The target is a ribosomal L7Ae/L30e/S12e/Gadd45 family protein from Bacillota.

Target sequence: MKDKVLNYLGLAARGRLLVSGYNTCVFMIDKRKVRLLVIAEDLSENSIKKITGIAERKNVPYRIYGSMRELSHMTGKTDSGIFGVTDENLAKVISEKIDHRES

Starting antibody Fv, numbered sequentially along each chain: VH: EVQLQQSGPELVKPGASVKISCKASGYIDDNNLINWMKQSPEKSLEWIGEIYLDSGATTDNQKFKAKATLTVDKSSSTAYMQLKSLTSEDSAVYYCARGTIGYWGQGTSVTVSS VL: DIVLTQSPASLAVSLGQRATISCRASESLEDEEVNYLQWYQQKPGQPPKVLIYAADILKSGVPARFSGSGSGTDFSLNIHPVEEDDIAMYFCQQTFSFPHTFGGGTKLEIK

Predicted starting complex, target first:
């Protein structure tokens, strides 16, 4: 089933407003470019702990949302479960849609 | 910083071909999608198609299928658009853009003189 | 193909006033509450740059005097207050379906 969070992430990916992958997201966090991390629900516990630990130390908001399959399909990024939204306004919209998932 | 560098202006005769390059460089960016647009002086923008730098996979506008061929050189992160059988109607500025709604290169002017 | 019809084709506005540009799509651009419509600004001699995506999301770094509204088939770009720096062509773009298409453009001038 399509949902609006996935649609916004797909738009972000095609508009250069999204980066993906652990290494790229960590690099972009260090450059203070990431406004929101979106982390797949089905990543390993170790992977989630690593990236959320970095996000917390760097004061970067994050949300755990969606499966790797859903996120990869919508964004076109293969084998990725970690995404960084780089636009502040889009990050606000995505965060709000995740927090208030009601149709 | 410059993210996309397009090749320089082209002045060509009718019937010729031209190959425009679009080199992706600069800041780290995992967006590997290149879009191509045509802008004539008195017409709106037209989308020609898109190509992925890593796979070479394309989605083309059928209107331009016989006119434009999109290719990539993955090793140099360069996308190419070849325009063939040029006529005066092909005189335009051609843009590449990184991402579907991303930022655009500086444009390449193609002038087909009769 | 989805046709985008912009109006007016040209617009002259006094400094400090409001400019409103309309974009009408031949088919709905909405999927799951997301509208796949962008607004671009193109100043003379420059490539277009995006101002607004998804109909109403202002790209970070774009002045707040730009705003977008609308859904489905009817969309608007508003500029208030208009400044000299806003002299440009403005285009809407749909990315709902292939081929992606643009509106015909609106020229904004200061009177």
């Amino acid at each position: 089933m399509k949902d609006k969070v996935l649609n916004y992430l797909g738009l972000a990916a095609r508009g250069r407003l999204l980066v993906s992958g652990y290494n790229t997201c960590v690099f972009m966090i260090d450059k203070r470019k990431v406004r929101l991390l979106v982390i797949a629900e089905d990543l390993s516990e170790n992977s989630i702990k690593k990236i959320t630990g970095i996000a917390e130390r760097k004061n970067v908001p994050y949300r755990i949302y969606g499966s790797m399959r859903e996120l990869s399909h919508m964004t076109g990024k293969t084998d990725s479960g970690i995404f960084g939204v780089t636009d502040e306004n889009l990050a606000k919209v995505i965060s709000e849609k995740i927090d208030h998932r009601e149709s | 910083e410059v993210q996309l560098q397009q090749s320089g202006p082209e002045l060509v005769k009718p019937g010729a071909s031209v190959k425009i390059s679009c080199k992706a460089s600069g800041y780290i960016d995992d967006n590997n999608l290149i879009n191509w647009m045509k802008q004539s002086p008195e017409k709106s923008l037209e989308w020609i198609g898109e190509i992925y730098l890593d796979s070479g996979a394309t989605t083309d506008n059928q209107k331009f299928k016989a006119k434009a061929t999109l290719t990539v050189d993955k090793s140099s992160s360069t996308a190419y658009m070849q325009l063939k059988s040029l006529t005066s109607e092909d005189s335009a500025v051609y843009y590449c853009a990184r991402g579907t709604i991303g930022y655009w290169g500086q444009g390449t002017s193609v002038t087909v003189s009769s | 193909d989805i046709v985008l019809t912009q109006s007016p084709a040209s617009l002259a506005v006094s400094l400090g006033q409001r400019a409103t540009i309309s974009c009408r799509a031949s088919e709905s651009l909405e999927d799951e509450e997301v509208n796949y419509l962008q607004w671009y600004q193109q100043k003379p001699g420059q490539p277009p740059k995006v101002l607004i995506y998804a109909a109403d999301i202002l790209k970070s770094g774009v002045p707040a005097r730009f705003s977008g509204s609308g859904s489905g088939t009817d969309f608007s770009l508003n500029i208030h207050p208009v400044e000299e720096d806003d002299i440009a062509m403005y285009f809407c773009q749909q990315t709902f379906s292939f081929p992606h298409t643009f509106g015909g453009g609106t020229k904004l001038e200061i009177k």

Every structure and outcome here is a computed prediction, and none has been checked by experiment.

What does VL D31P + I57F do? In CDR-L1, Asp31 forms a salt bridge with target Lys2 and a backbone hydrogen bond to Asn7, while Ile57 in CDR-L2 rests against target Tyr8, Asn89, Leu90 and Val93. The variant ranks far lower, with no reliable binding pose. Proline removes a charge and constrains the loop, and phenylalanine may be too bulky, so either could be responsible.

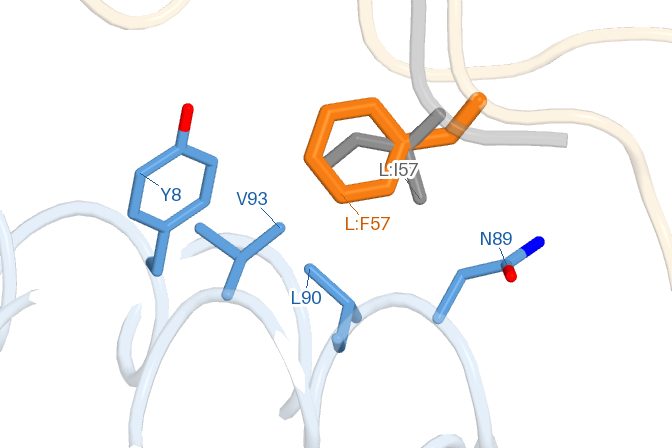
VL I57F beside target Tyr8, Asn89, Leu90 and Val93, with the old side chain gray, the new one orange and target residues blue. Only one of the repeated predictions is pictured each time, with dashes for its possible hydrogen bonds; the discussion ignores those that don't recur across predictions.

How does VH D29N + VL Y53D fare? Asp29 in CDR-H1 pairs with target Arg16. Tyr53, a framework residue, lies against target Leu11, Leu17 and Leu90 and hydrogen-bonds to Asp87. Predicted affinity decreases sharply, and the complex cannot be modelled confidently. Asparagine gives up a salt bridge, and the new aspartate would put a negative charge among leucines and beside another acid.

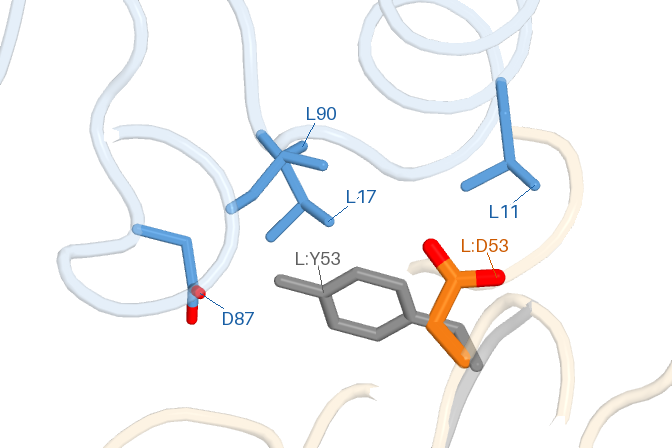
VL Y53D, laid onto the earlier design's pose, with target Leu11, Leu17, Asp87 and Leu90.

What about VL E32R + V34M in CDR-L1? Glu32 touches target Lys2, and Val34 sits against target Lys4, Asn7 and Tyr8. The pair is computed to be unfavorable and again yields no dependable pose. Arginine may be repelled by the lysines, or methionine may be too long for valine's place.

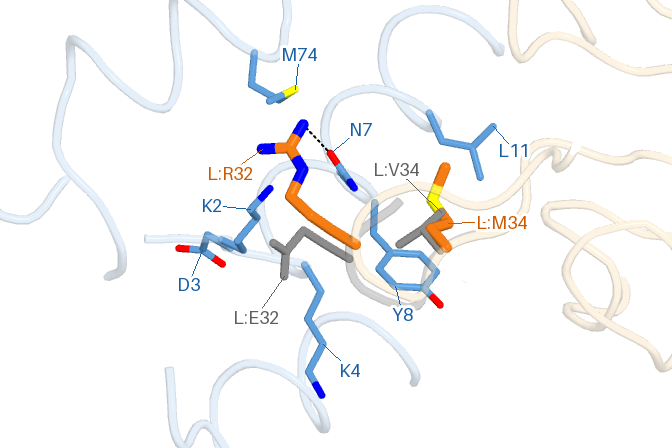
VL E32R + V34M near target Lys2, Asp3, Lys4, Asn7 and Tyr8.

Does VH Y27M matter? Tyr27 in CDR-H1 has no stable contact with the target. The ranking is essentially unchanged. Methionine finds no partner either, and although VL Glu33 now leans on target Lys4, the starting design remains the parent sequence.

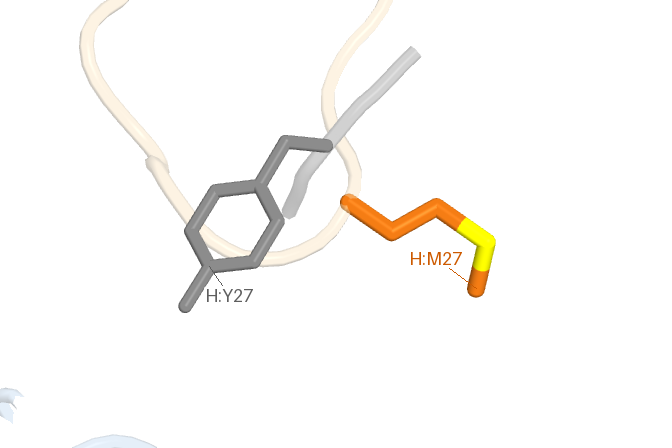
VH Y27M, with the old binder laid onto the new pose and no target residue near enough to draw.

And VH Y27Q + T58S? Like Tyr27, Thr58 in CDR-H2 has no lasting hold on the target. Predicted affinity increases greatly, and both edits enter the parent sequence. Neither new residue makes a steady contact, but VH Asn31 gains a hydrogen bond to the backbone of target Arg14, VH Tyr52 also bonds to that arginine, and VL Glu33 settles against target Lys4. The effect is probably indirect, perhaps through loop positioning, and cannot be assigned to either edit.

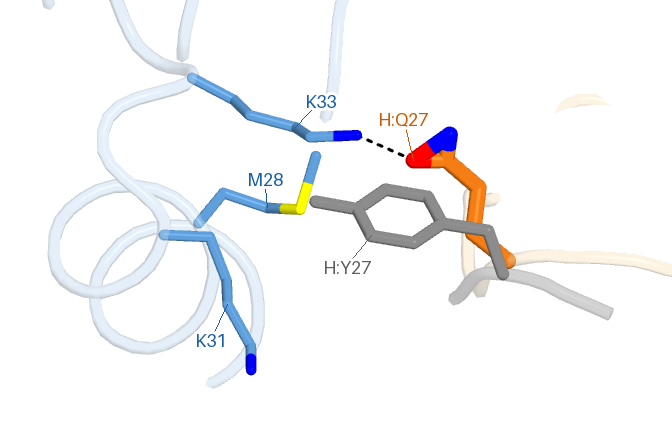
VH Y27Q with target Met28, Lys31 and Lys33.

How does CDR-H1 respond to VH I28F + D30E? In the new parent sequence, Ile28 only grazes target Met28. Asp30 hydrogen-bonds to the side chain and backbone of target Ser20, and holds Lys77 through a salt bridge and a backbone hydrogen bond. This step ranks lower. Phe28 meets target Phe27, and Glu30 reaches Thr24 while still bonding to Ser20, but the salt bridge and the bond to Ser20's backbone disappear. The shorter acid may fit this polar site better, though Phe28 could share the blame.

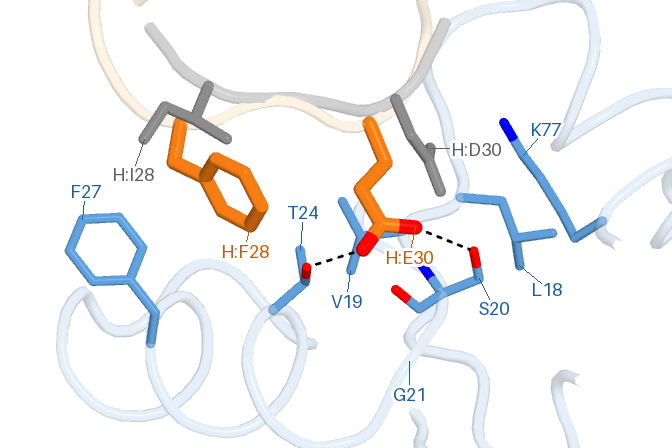
VH I28F + D30E with target residues including Ser20, Thr24, Phe27 and Lys77.

What happens with VH I101L + VL V34S? Ile101 in CDR-H3 lies over target Gly15, and Val34 still meets target Lys4, Asn7 and Tyr8. The result is computed to be strongly unfavorable, with no trustworthy pose. Leucine stays hydrophobic while serine gives up nonpolar surface, making V34S the likelier, though unproven, cause.

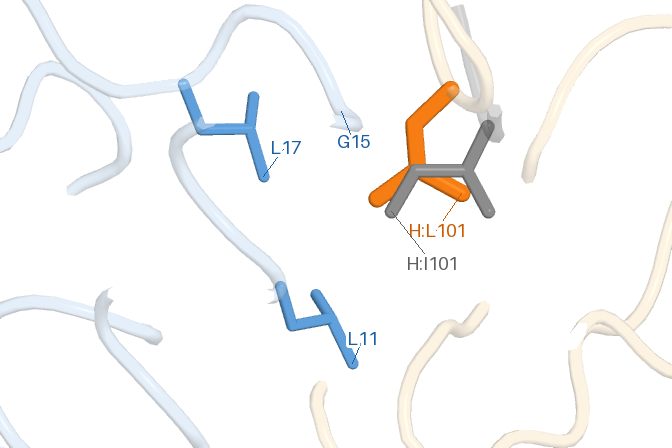
VH I101L with target Leu11, Gly15 and Leu17.

Where does VH D29E + VL L58P lead? Asp29 has its salt bridge to target Arg16, and Leu58 in CDR-L2 uses its backbone to hydrogen-bond to target Asn89. The design ranks much lower. Pro58 keeps that bond, but Glu29 has no steady partner, and VH Tyr52 releases target Arg14. Charge alone appears insufficient to hold Arg16, although proline may also strain its own loop.

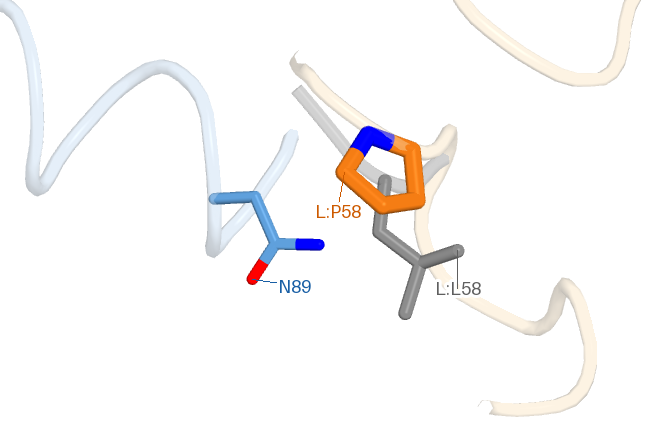
VL L58P next to target Asn89.

What does VL E32V do on its own? In the parent sequence, Glu32 now rests against target Asp3. Predicted affinity increases, and the edit is carried forward. Val32 touches both Asp3 and Lys4, while VH Asn31 loses its bond to the backbone of target Arg14. A small neutral side chain plausibly suits this mix of charges, adding packing without setting one acid beside another.

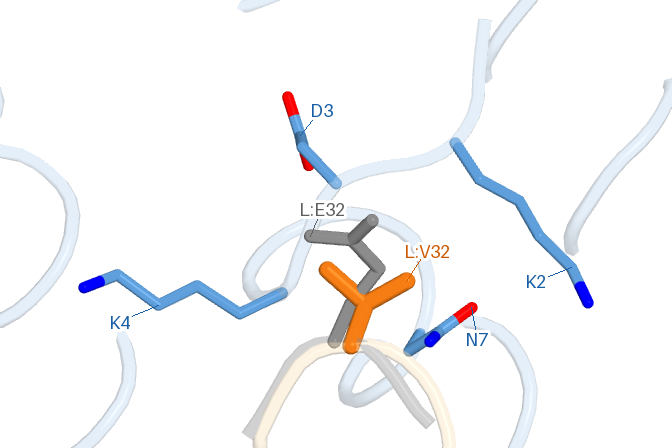
VL E32V among target Lys2, Asp3, Lys4 and Asn7.

How do the two isoleucine edits VH I101L + VL I57L compare? Ile101 now covers target Leu11 and Gly15, and Ile57 contacts target Tyr8, Asn89, Leu90 and Val93. The ranking hardly moves, so the parent sequence stays. Leu101 trades Leu11 for Leu17, Leu57 keeps only Tyr8 and Val93, and VL Tyr53 gains a hydrogen bond to the backbone of target Leu90. Similar aliphatic shapes seem acceptable, which adds to the suspicion that V34S caused the earlier drop.

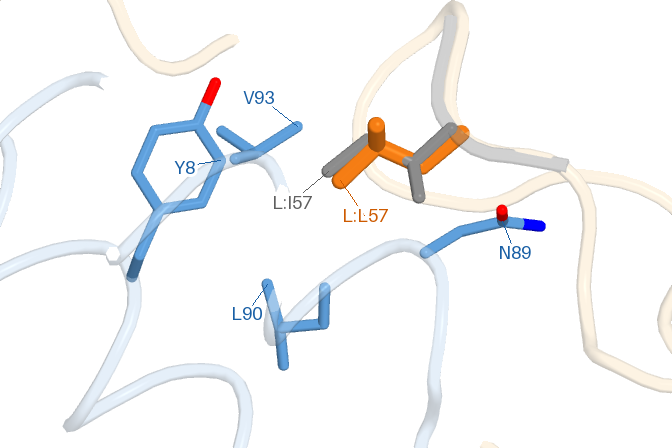
VL I57L with target Tyr8, Asn89, Leu90 and Val93.

What is the effect of VL L58F? Leu58 engages target Asn89 only through its backbone hydrogen bond. The edit is computed to be highly unfavorable. That bond survives, but nearby VL Ser60 loses its own to the backbone of target Glu88. The ring may disturb CDR-L2, though the contacts do little to explain so large a drop.

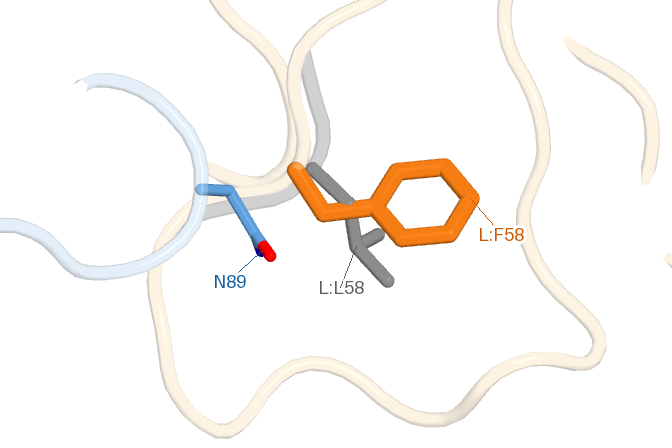
VL L58F beside target Asn89.

What comes of VH R98W + VL T95V? Arg98 in CDR-H3 presses against target Arg16, bringing positive charges together, while Thr95 in CDR-L3 makes no consistent target contact. This step ranks higher and becomes the parent sequence. Trp98 keeps the contact with Arg16, and Val95 stays out of the interface. An aromatic face is a natural partner for arginine and removes the repulsion, a likely explanation even though an indirect contribution from Val95 remains possible.

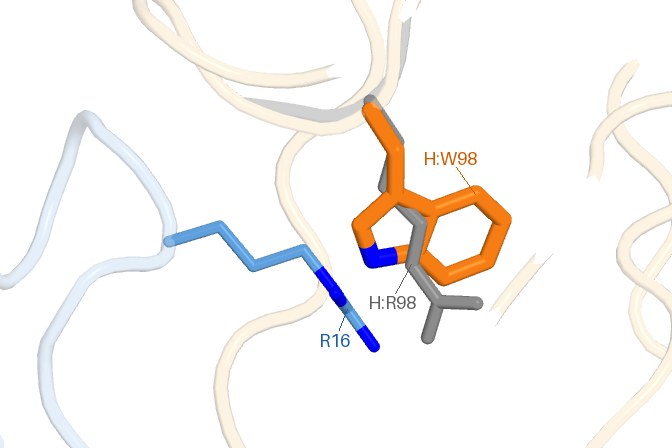
VH R98W against target Arg16.

What if an acid is shortened, as in VH E50D? Glu50 in CDR-H2 forms a salt bridge with target Arg14. Predicted affinity decreases steeply. Asp50 makes no stable contact, VH Leu33 and Tyr52 both lose Arg14, and even the bridge from VH Asp29 to target Arg16 breaks. Glutamate's extra methylene seems necessary to reach Arg14 and hold it where its other partners can engage.

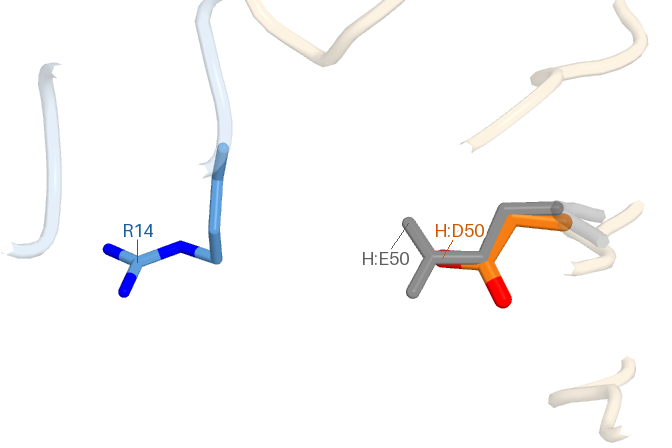
VH E50D with target Arg14.

How does VH D29T + Y52R turn out? Asp29 pairs with target Arg16 and now touches Val19, while Tyr52 in CDR-H2 hydrogen-bonds to target Arg14. The combination ranks lower. Thr29 contacts target Thr24 instead, Arg52 finds no steady partner, and VL Tyr53 slips off target Leu11. Each edit probably costs something, since one removes an acid from an arginine and the other brings a like charge toward one.

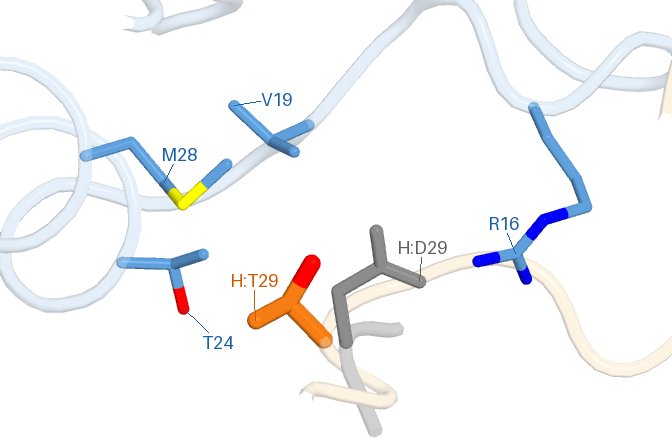
VH D29T with target Arg16, Val19, Thr24 and Met28.

What does VL Y36M change? Tyr36 in CDR-L1 leans on target Leu11. The edit is computed to be unfavorable. Met36 touches the same leucine, so the contacts offer no clear reason, though a rigid ring may support that surface better than a flexible chain.

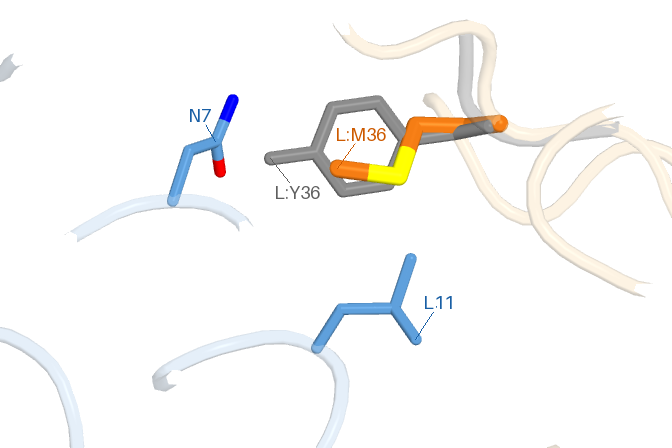
VL Y36M near target Asn7 and Leu11.

And what of VL Y53H + I57L? Tyr53 spans target Leu11, Leu17 and Leu90 and bonds to Asp87, while Ile57 meets target Tyr8, Asn89, Leu90 and Val93. Predicted affinity decreases by a wide margin. His53 retains only Leu17, and Leu57 only Val93. VL Tyr36 and Ser60 pick up contacts with target Asn7 and Asn89, respectively, but VH Val2 loses target Arg16, and VH Leu33 and Tyr52 lose Arg14. Since I57L was tolerated in another pairing, the smaller, more polar histidine is the main suspect.

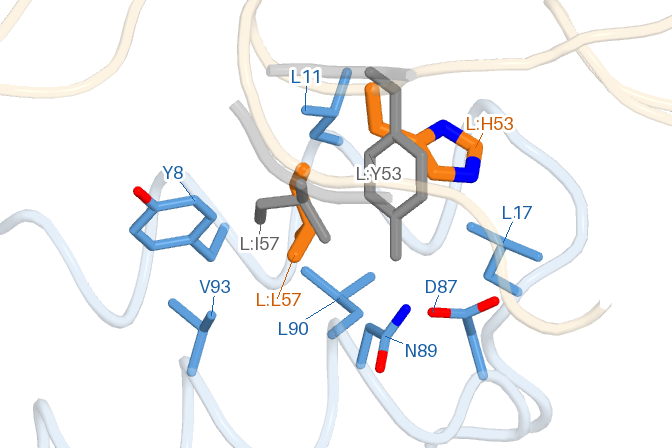
VL Y53H + I57L with target Tyr8, Leu11, Leu17, Asp87, Asn89, Leu90 and Val93.

The best design overall carries VH Y27Q + T58S + R98W and VL E32V + T95V. It ranks far higher than the start, and its interface is predicted with confidence.

Final sequence: VH: EVQLQQSGPELVKPGASVKISCKASGQIDDNNLINWMKQSPEKSLEWIGEIYLDSGASTDNQKFKAKATLTVDKSSSTAYMQLKSLTSEDSAVYYCAWGTIGYWGQGTSVTVSS VL: DIVLTQSPASLAVSLGQRATISCRASESLEDVEVNYLQWYQQKPGQPPKVLIYAADILKSGVPARFSGSGSGTDFSLNIHPVEEDDIAMYFCQQVFSFPHTFGGGTKLEIK

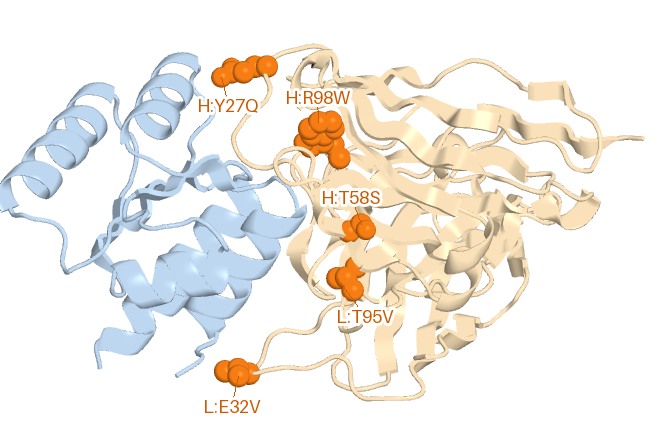
The final complex, with the target pale blue, the binder pale orange and side chains that differ from the start as orange spheres.

Against this target, the predictions favor acids of the right length and aromatic partners around its two central arginines. Target Arg14 takes VH Glu50, supported by Leu33, Tyr52 and Thr100, while target Arg16 takes VH Asp29 and Trp98. VH Asp30 suits the polar site at target Ser20 and Lys77.

On the hydrophobic surface around target Tyr8, Leu11, Leu17, Leu90 and Val93, the preferred set is tyrosine at VL 36 and 53, valine at VL 34, and isoleucine or leucine at VL 57 and VH 101. VL Asp31 and Glu33 pair with target Lys2 and Lys4, with neutral Val32 between them. VL Leu58 and Ser60 supply hydrogen bonds along target Asp87 to Asn89.

The predictions argue against shortening VH Glu50, placing a ring at VL 58 or putting methionine at VL 36. With less certainty, because those edits came in pairs, they also discourage positive charge near the target's arginines, altering VH Asp29 or Asp30, and polar replacements at VL 34 or 53. Positions outside the interface deserve attention too, since VH Y27Q + T58S brings the largest predicted gain without either residue steadily touching the target.